Designing a minibinder against RimM

The target is ribosome maturation factor RimM from a Saprospiraceae bacterium, possibly a single domain of it: MLEQVCIGKILKATGSQGAVKVQLEAAWEDLGDQLPVVLLDLEGDRVPFFIEESHFADTWIWKFEDMNSPEEAKTIGLAPIYALKSDLPKNRREISEPSDFSFLTGWKILDIQGNLIGQIDEVRLFPEQWMAILTIDGTERMIPIVEEFIQSIDETKQSILMKLPEGLLDL

The starting binder has 63 residues: MKFISLPKLIKFINYLIENTKDEELKKELIKFGDKIYKEGEKHPDDEEIYFELFKELMKAFEK

This is the structural model for those sequences.
């Protein structure tokens, strides 16, 4: 209903008028002047802040309503920034939502013939590489989650059609 | 301190009402807006009450 997506974080107060520097995640960086309201995580509570002005210099700079001094701007610290899911473009949500691929848990991986390779038991981040962990014939296997392998994604069936390099599953 | 003023709370709930496409959710948001308005009449200067009402809103409408 009120699903929220983390889109970045506050960096610091800037200027004399209560503006703040913001770092948005790469997937959301072009939305810096598109959002009317965001929610800041202030010690576990998601508090709404309306954006009255935005501009880009070397990063996004936002001026929030009701935040009119550097002292007020400093109170939000390095708060994580959330947007309402309904305010975000749907296409990007499918591709950019996971810096965390955990939503694929329980999904099926199919080969290009449509045969079941396995069902994803867990998704885990190894050093700079997301891996789908599944059990094939009683043996644990890991498949890199990379664009090169993915032929199609079917959210309705919760399945991924993959073209895997020869020998990947033979480890 | 994490406060939400009554004007900000009203603005936020009106934003949600105007931007939701789910008619059942919209009805519940309007009911909540009426609750906020009634509490505002009783406690016009109590920012702690408005923060508690905001937290109640966020809990009630989590997925």
């Amino acid at each position: 209903m009120l699903e929220q997506v983390c889109i970045g974080k506050i960096l610091k107060a800037t200027g004399s008028q209560g503006a703040v520097k913001v770092q948005l995640e790469a997937a959301w960086e072009d939305l810096g002047d598109q959002l009317p309201v965001v929610l800041l995580d202030l010690e576990g509570d998601r508090v709404p802040f309306f954006i009255e002005e935005s501009h880009f210099a070397d990063t996004w700079i936002w001026k929030f309503e009701d935040m009119n001094s550097p002292e007020e701007a400093k109170t939000i610290g390095l708060a994580p920034i959330y947007a309402l899911k309904s305010d975000l473009p749907k296409n990007r949500r499918e591709i950019s939502e996971p810096s965390d691929f955990s939503f694929l848990t329980g999904w099926k991986i199919l080969d290009i013939q449509g045969n079941l390779i396995g069902q994803i038991d867990e998704v885990r981040l190894f050093p700079e590489q997301w891996m789908a962990i599944l059990t094939i014939d009683g043996t644990e296997r890991m498949i890199p989650i990379v664009e090169e392998f993915i032929q199609s994604i079917d959210e309705t069936k919760q399945s991924i059609l993959m073209k895997l390099p020869e020998g990947l599953l033979d480890l | 301190m994490k406060f939400i003023s009554l004007p900000k709370l009203i603005k936020f709930i009106n934003y949600l009402i105007e931007n939701t496409k789910d008619e059942e959710l919209k009805k519940e948001l309007i009911k909540f807006g009426d609750k906020i308005y009634k509490e505002g009449e009783k406690h016009p200067d109590d920012e702690e009450i408005y923060f508690e009402l905001f937290k109640e809103l966020m809990k009630a409408f989590e997925k």

The site spans the target's N-terminus, a largely nonpolar surface including Val37, Pro48, Phe50 and Leu84, and acidic neighbours such as Asp45, Glu65, Asp66 and Asp87. The binder faces it mainly with its first and third helices. All structures and outcomes here come from computation, not measurement. Changes are always to the binder, and each mutant is built on and compared with the current lead, initially the starting design.

Mutant 1. Changing Asp22 to Glu and Phe51 to Gly is predicted to be neutral. Neither acid at position 22 holds a target contact. Glycine gives up the ring's packing on target Asp45, suggesting that this nonpolar contact with a charged residue contributes little.

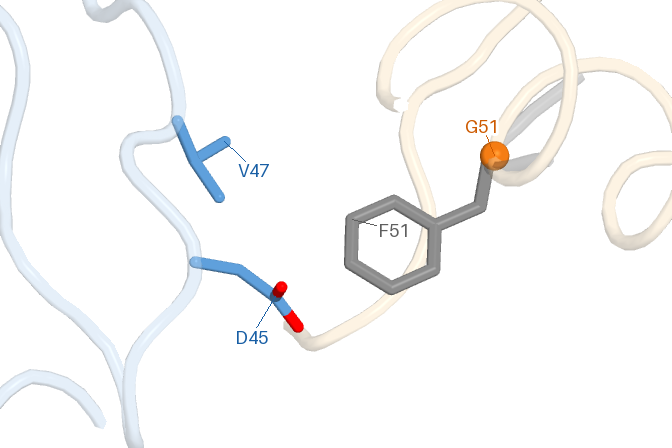
Phe51 to Gly near target Asp45 and Val47, with the old side chain gray, the new orange and target residues blue. Dashes in these pictures mark polar contacts in a single prediction; the text follows the consensus of the predictions, so the two can differ.

Mutant 2. Tyr15 to Gln with Met58 to His is predicted to be deleterious. Tyrosine lies against target Pro36, Val37, Phe50 and Leu84 and hydrogen-bonds to Asp87, whereas glutamine keeps only Pro36. His58 packs on target Leu2, which methionine only grazed. Losing the broad aromatic contact is the likelier cause.

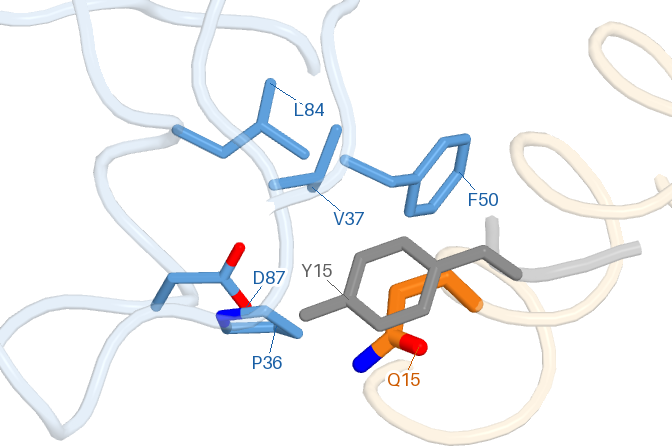
Tyr15 to Gln beside target Pro36, Val37, Phe50, Leu84 and Asp87.

Mutant 3. The prediction for Phe3 to Trp is neutral. In this N-terminal loop, phenylalanine has no steady contact, while tryptophan reaches target Leu42, Phe49, Met67, Thr75 and Ile76. Extra contact does not automatically improve a design.

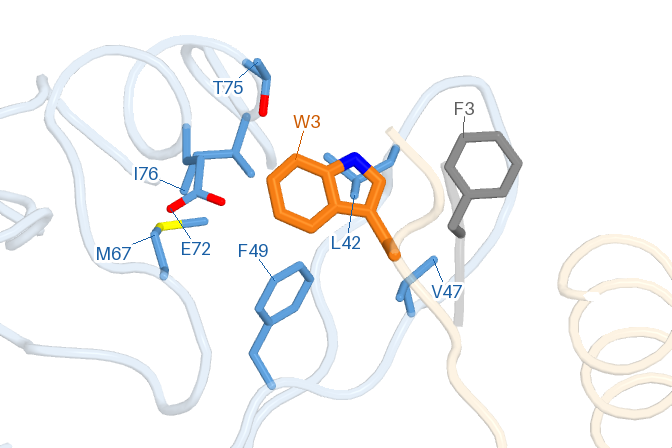
Phe3 to Trp among target Leu42, Phe49, Met67, Thr75 and Ile76.

Mutant 4. Together, Phe3 to Asn and Leu25 to Val are predicted to be neutral. Asn3 forms no lasting contact either. In the second helix, valine preserves leucine's packing on target Met1, so a smaller nonpolar group seems sufficient.

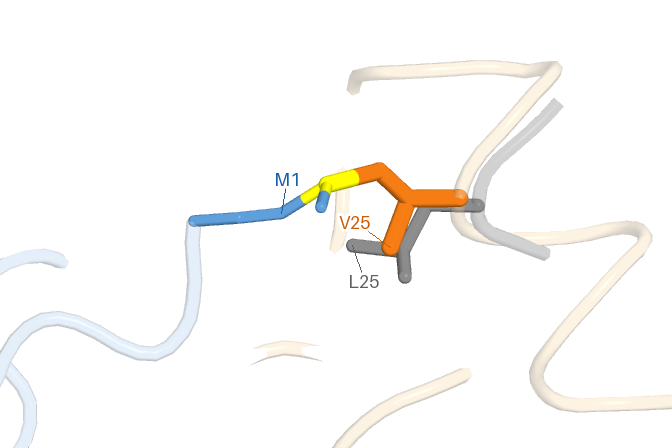
Leu25 to Val beside target Met1.

Mutant 5. Lys55 to Ala with Glu62 to His also gives a neutral prediction. Alanine drops a faint contact with target Asp45. Near the binder's C-terminus, histidine rests on target Gln4, where glutamate only brushed target Met1. Binder Phe3 also settles against target Phe49, Met67 and Glu72, without net benefit.

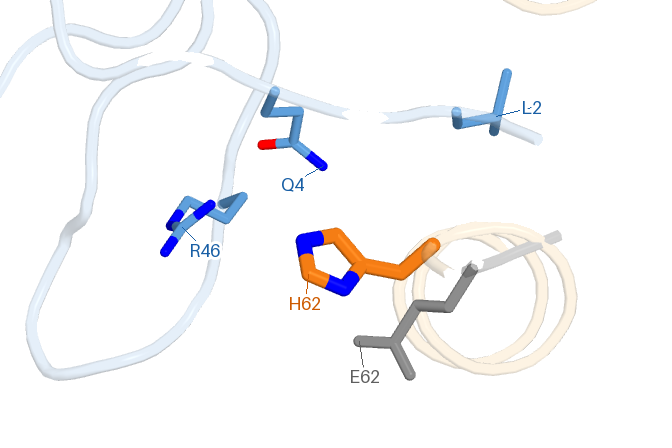
Glu62 to His near target Leu2, Gln4 and Arg46.

Mutant 6. Combining Lys8 to Leu with Phe12 to Arg is predicted to be strongly deleterious. The complex can no longer be modelled confidently, so the new contacts are unknown. Leucine's side chain cannot replace lysine's hydrogen bond to the target Pro48 backbone, and arginine brings charge where a ring covered target Val37, Pro48 and Phe50. Either could be responsible.

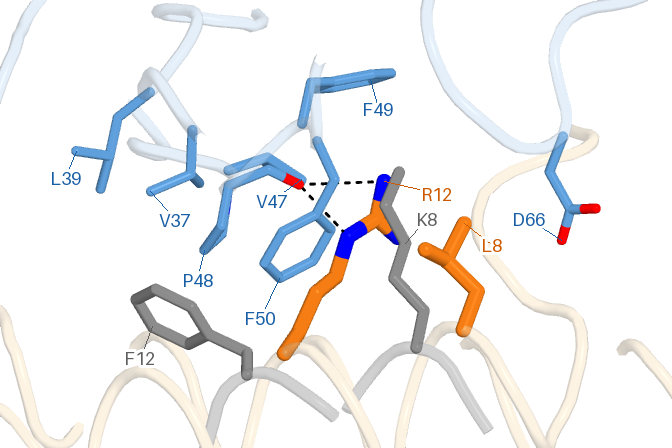
Lys8 to Leu and Phe12 to Arg near target Val37, Pro48, Phe50 and Asp66.

Mutant 7. Met1 to Ser with Lys8 to Gln is predicted to be beneficial. Serine lightly touches target Leu42 and Thr75, where methionine had no stable partner. Gln8 trades the hydrogen bond to target Pro48 for one to Glu65 and leans on Asp66. This comparison cannot separate their effects, and both carry forward into the current lead.

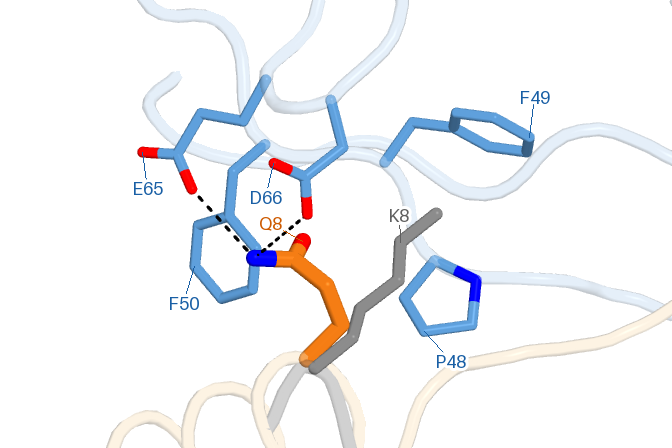
Lys8 to Gln near target Pro48, Glu65 and Asp66.

Mutant 8. A deleterious effect is predicted for Tyr15 to Phe with Phe51 to Leu. Phe15 keeps the ring's packing but lacks the hydroxyl that bonds to target Asp87. Leu51 only skims target Asp45 and Val47. Since glycine was tolerated at 51 earlier, the missing hydrogen bond is the stronger suspect.

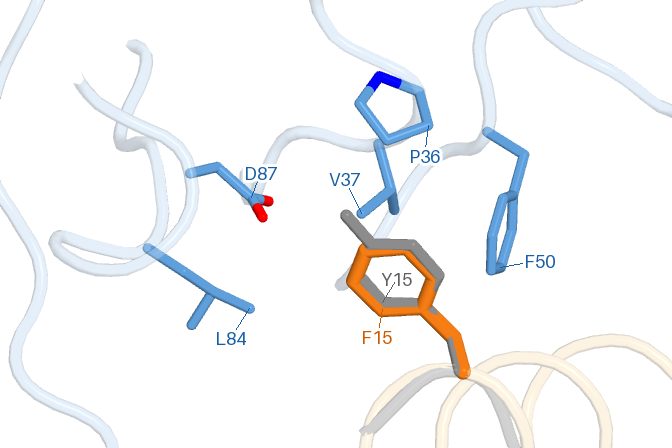
Tyr15 to Phe beside target Pro36, Val37, Phe50 and Asp87.

Mutant 9. Pairing Phe12 to Ile with Leu16 to Trp is predicted to be strongly deleterious. Isoleucine retains target Val37 and Phe50 but loses Pro48 and Leu84, and binder Gln8 loses its bond to target Glu65. Trp16 keeps target Leu2 and adds Leu84, apparently without compensating.

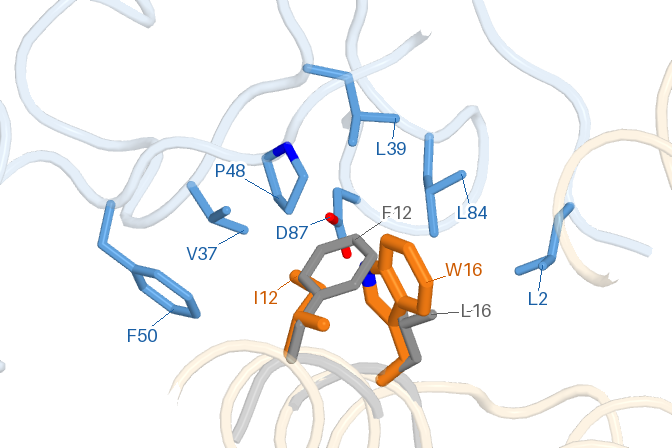
Phe12 to Ile and Leu16 to Trp near target Leu2, Val37, Pro48, Phe50 and Leu84, with the old binder overlaid on the new pose.

Mutant 10. For Leu16 to Phe with Phe51 to Leu, the prediction is strongly deleterious. Position 16 still meets target Leu2, while position 51 keeps target Asp45 and loses Val47. These modest shifts do not explain so large a drop, though a rigid ring may fit poorly at 16.

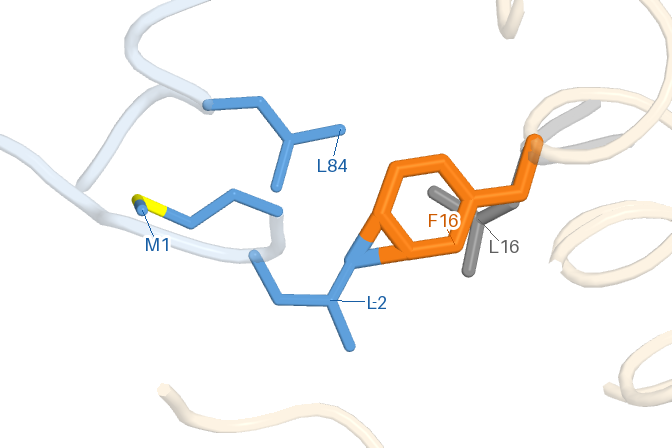
Leu16 to Phe near target Met1, Leu2 and Leu84.

Mutant 11. On its own, Phe12 to Val is predicted to be strongly deleterious. Valine holds target Pro48 and Phe50 but releases Val37 and Leu84, and binder Gln8 again parts from target Glu65. A short, branched side chain probably cannot span this nonpolar patch.

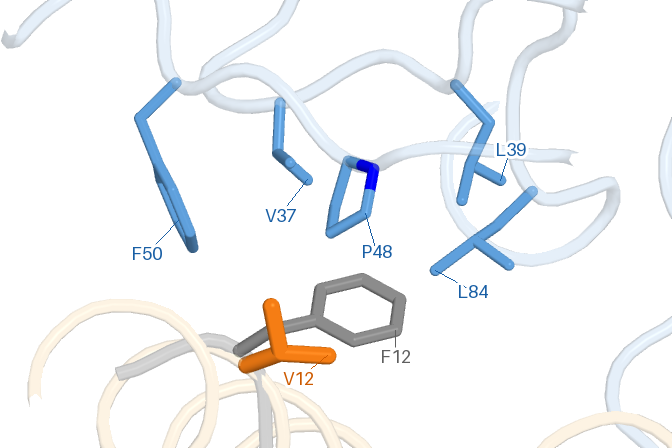
Phe12 to Val facing target Val37, Pro48, Phe50 and Leu84.

Mutant 12. Ser1 to Leu is predicted to be deleterious. The light contacts with target Leu42 and Thr75 disappear, as does a salt bridge from binder Lys2 to target Glu43. A small polar residue may suit this exposed terminus better than a bulky nonpolar one.

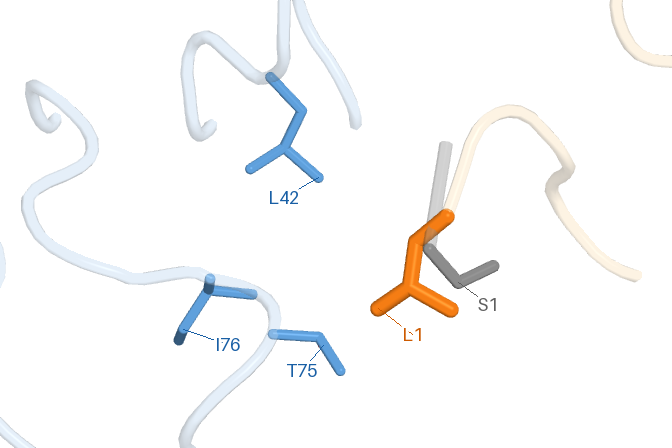
Ser1 to Leu near target Leu42, Thr75 and Ile76.

Mutant 13. Phe12 to Ile alone gives a strongly deleterious prediction. Contacts with target Pro48 and Leu84 vanish, along with the bond from binder Gln8 to target Glu65. This change could therefore account for mutant 9 without Trp16. Being nonpolar seems insufficient here, and the ring's flat breadth probably matters.

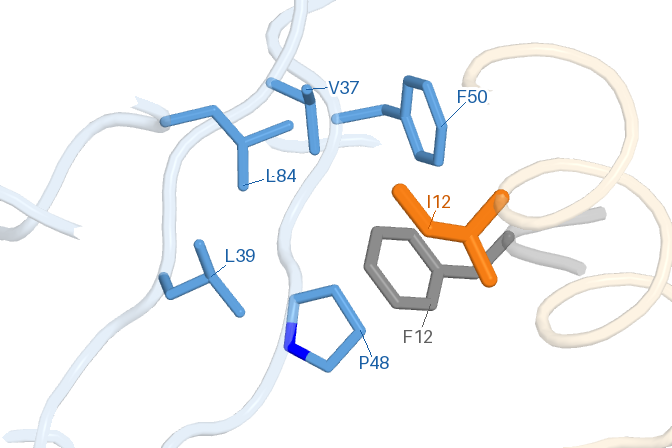
Phe12 to Ile facing target Val37, Pro48, Phe50 and Leu84.

Mutant 14. Changing Gln8 to Lys is predicted to be beneficial. Lysine gives up the hydrogen bond to target Glu65, regains the one to the Pro48 backbone and forms a salt bridge with Asp66. Its flexible, positively charged arm plausibly serves both partners. Binder Phe3 also packs on target Phe49, Met67 and Glu72. This becomes the current lead, and suggests that Ser1 drove the gain in mutant 7.

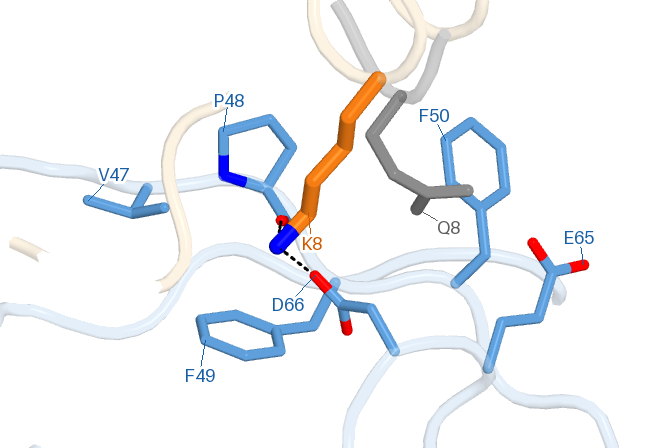
Gln8 to Lys near target Pro48, Glu65 and Asp66.

Mutant 15. Lys31 to Glu with Gly33 to Arg is predicted to be deleterious. Neither second-helix position has a steady target contact before or after, yet binder Phe3 leaves target Phe49, Met67 and Glu72. The effect is presumably indirect, perhaps through altered helix packing.

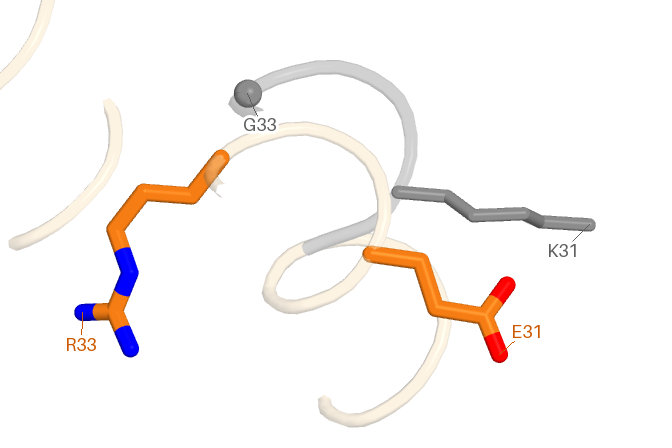
Lys31 to Glu and Gly33 to Arg, with no target residue close enough to draw.

Mutant 16. A neutral result is predicted for Lys2 to Pro with Asn19 to Lys. Proline sheds glancing contacts with target Glu72 and Thr75. Unlike asparagine, Lys19 engages the target, hydrogen-bonding to Ser86 and pairing with Asp87, but binder Tyr15 stops packing on Asp87. Gains and losses may cancel.

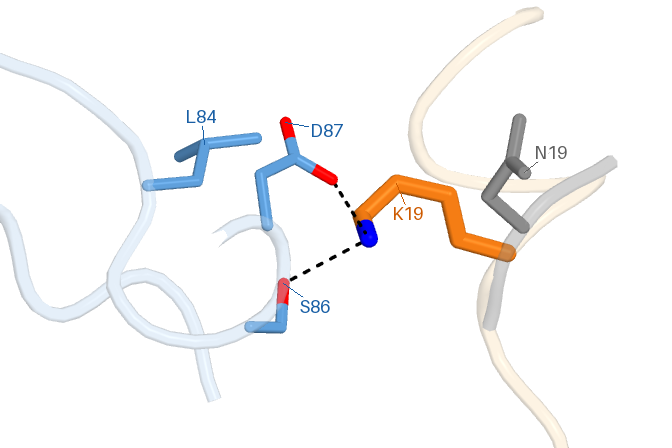
Asn19 to Lys near target Leu84, Ser86 and Asp87.

Mutant 17. Leu6 to Met with Lys8 to Arg is predicted to be deleterious. Position 6 stays off the interface. Arginine lies on target Phe49 and Phe50, abandoning the Pro48 hydrogen bond and Asp66 salt bridge, and binder Phe3 loses contacts too. Positive charge alone seems inadequate, perhaps because arginine's broader tip fits differently.

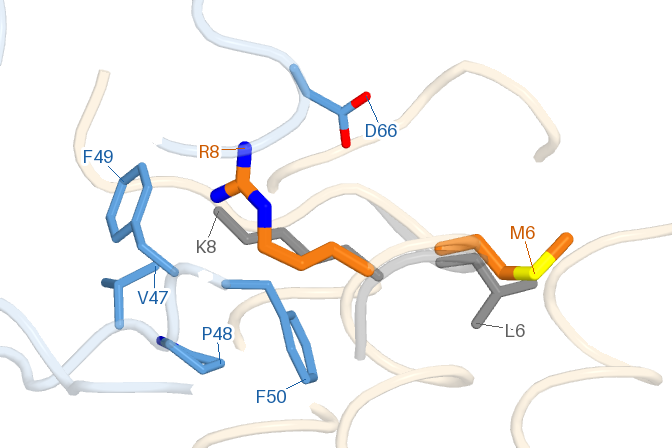
Leu6 to Met and Lys8 to Arg near target Pro48, Phe49, Phe50 and Asp66.

Mutant 18. Glu62 to Leu is predicted to be neutral. A backbone hydrogen bond with target Glu3 gives way to packing on Leu2 and Gln4, while binder Phe12 loses target Leu39 and Leu84. As with histidine earlier, this position appears tolerant.

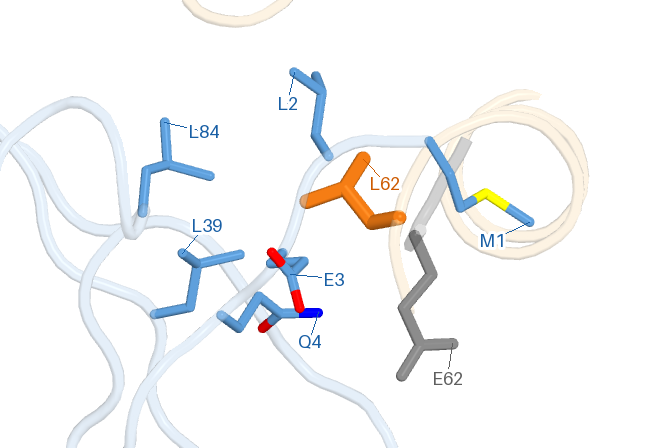
Glu62 to Leu near target Leu2, Glu3 and Gln4.

Mutant 19. The prediction for Leu25 to Lys with Lys63 to Ile is strongly deleterious. Lys25 still lies against target Met1, and Ile63 grazes target Met1, Leu2 and Glu3, where lysine grazed only Met1. The contacts do not clearly explain the drop. Charge at 25, where nonpolar valine was tolerated, is one possible cause.

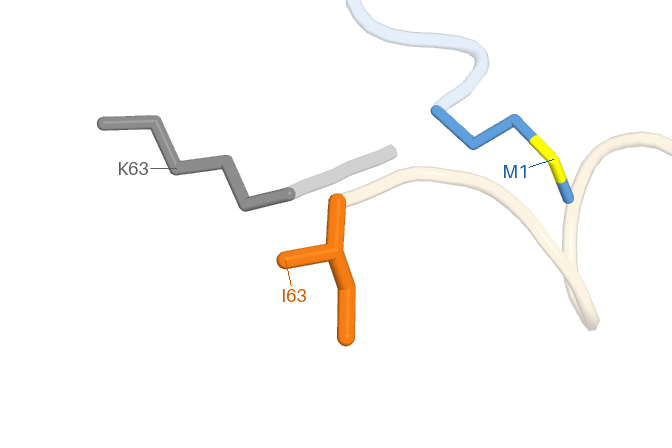
Lys63 to Ile near target Met1.

The best design overall is mutant 14: SKFISLPKLIKFINYLIENTKDEELKKELIKFGDKIYKEGEKHPDDEEIYFELFKELMKAFEK

It differs from the start only by Met1 to Ser, yet is predicted to be far better, with a confidently modelled interface. Serine's own slight contacts do not explain that margin.

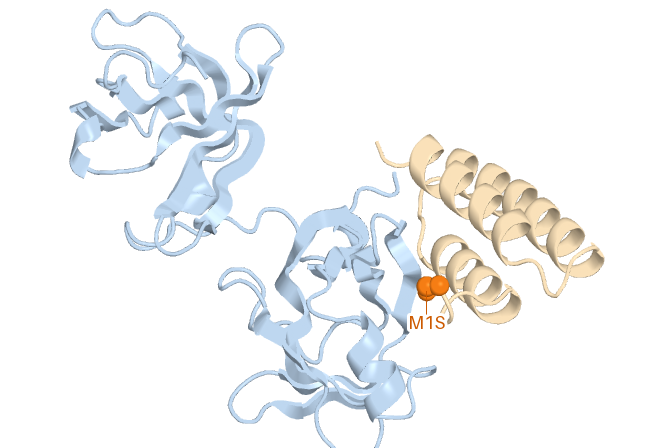
The final complex, with the target pale blue, the binder pale orange and the side chain that differs from the start as orange spheres.

The predictions favor a binder whose first helix carries the interface. Position 12 needs a broad ring, phenylalanine, over target Val37, Leu39, Pro48, Phe50 and Leu84. Position 8 prefers lysine, reaching the target's Pro48 backbone and Asp66. Tyr15 appears to supply both packing and a hydrogen bond to target Asp87, though it was never changed alone. At position 1, serine is favored over methionine or leucine.

Supporting contacts, never varied, include binder Lys11 with target Glu65 and binder Phe61 with target Leu2, while positions 3 and 62 look permissive. The predictions argue most clearly against valine or isoleucine at 12. Paired changes also counsel caution with arginine at 8, aromatics at 16, charge at 25, and changes at 31 and 33, even though these last two lie away from the target.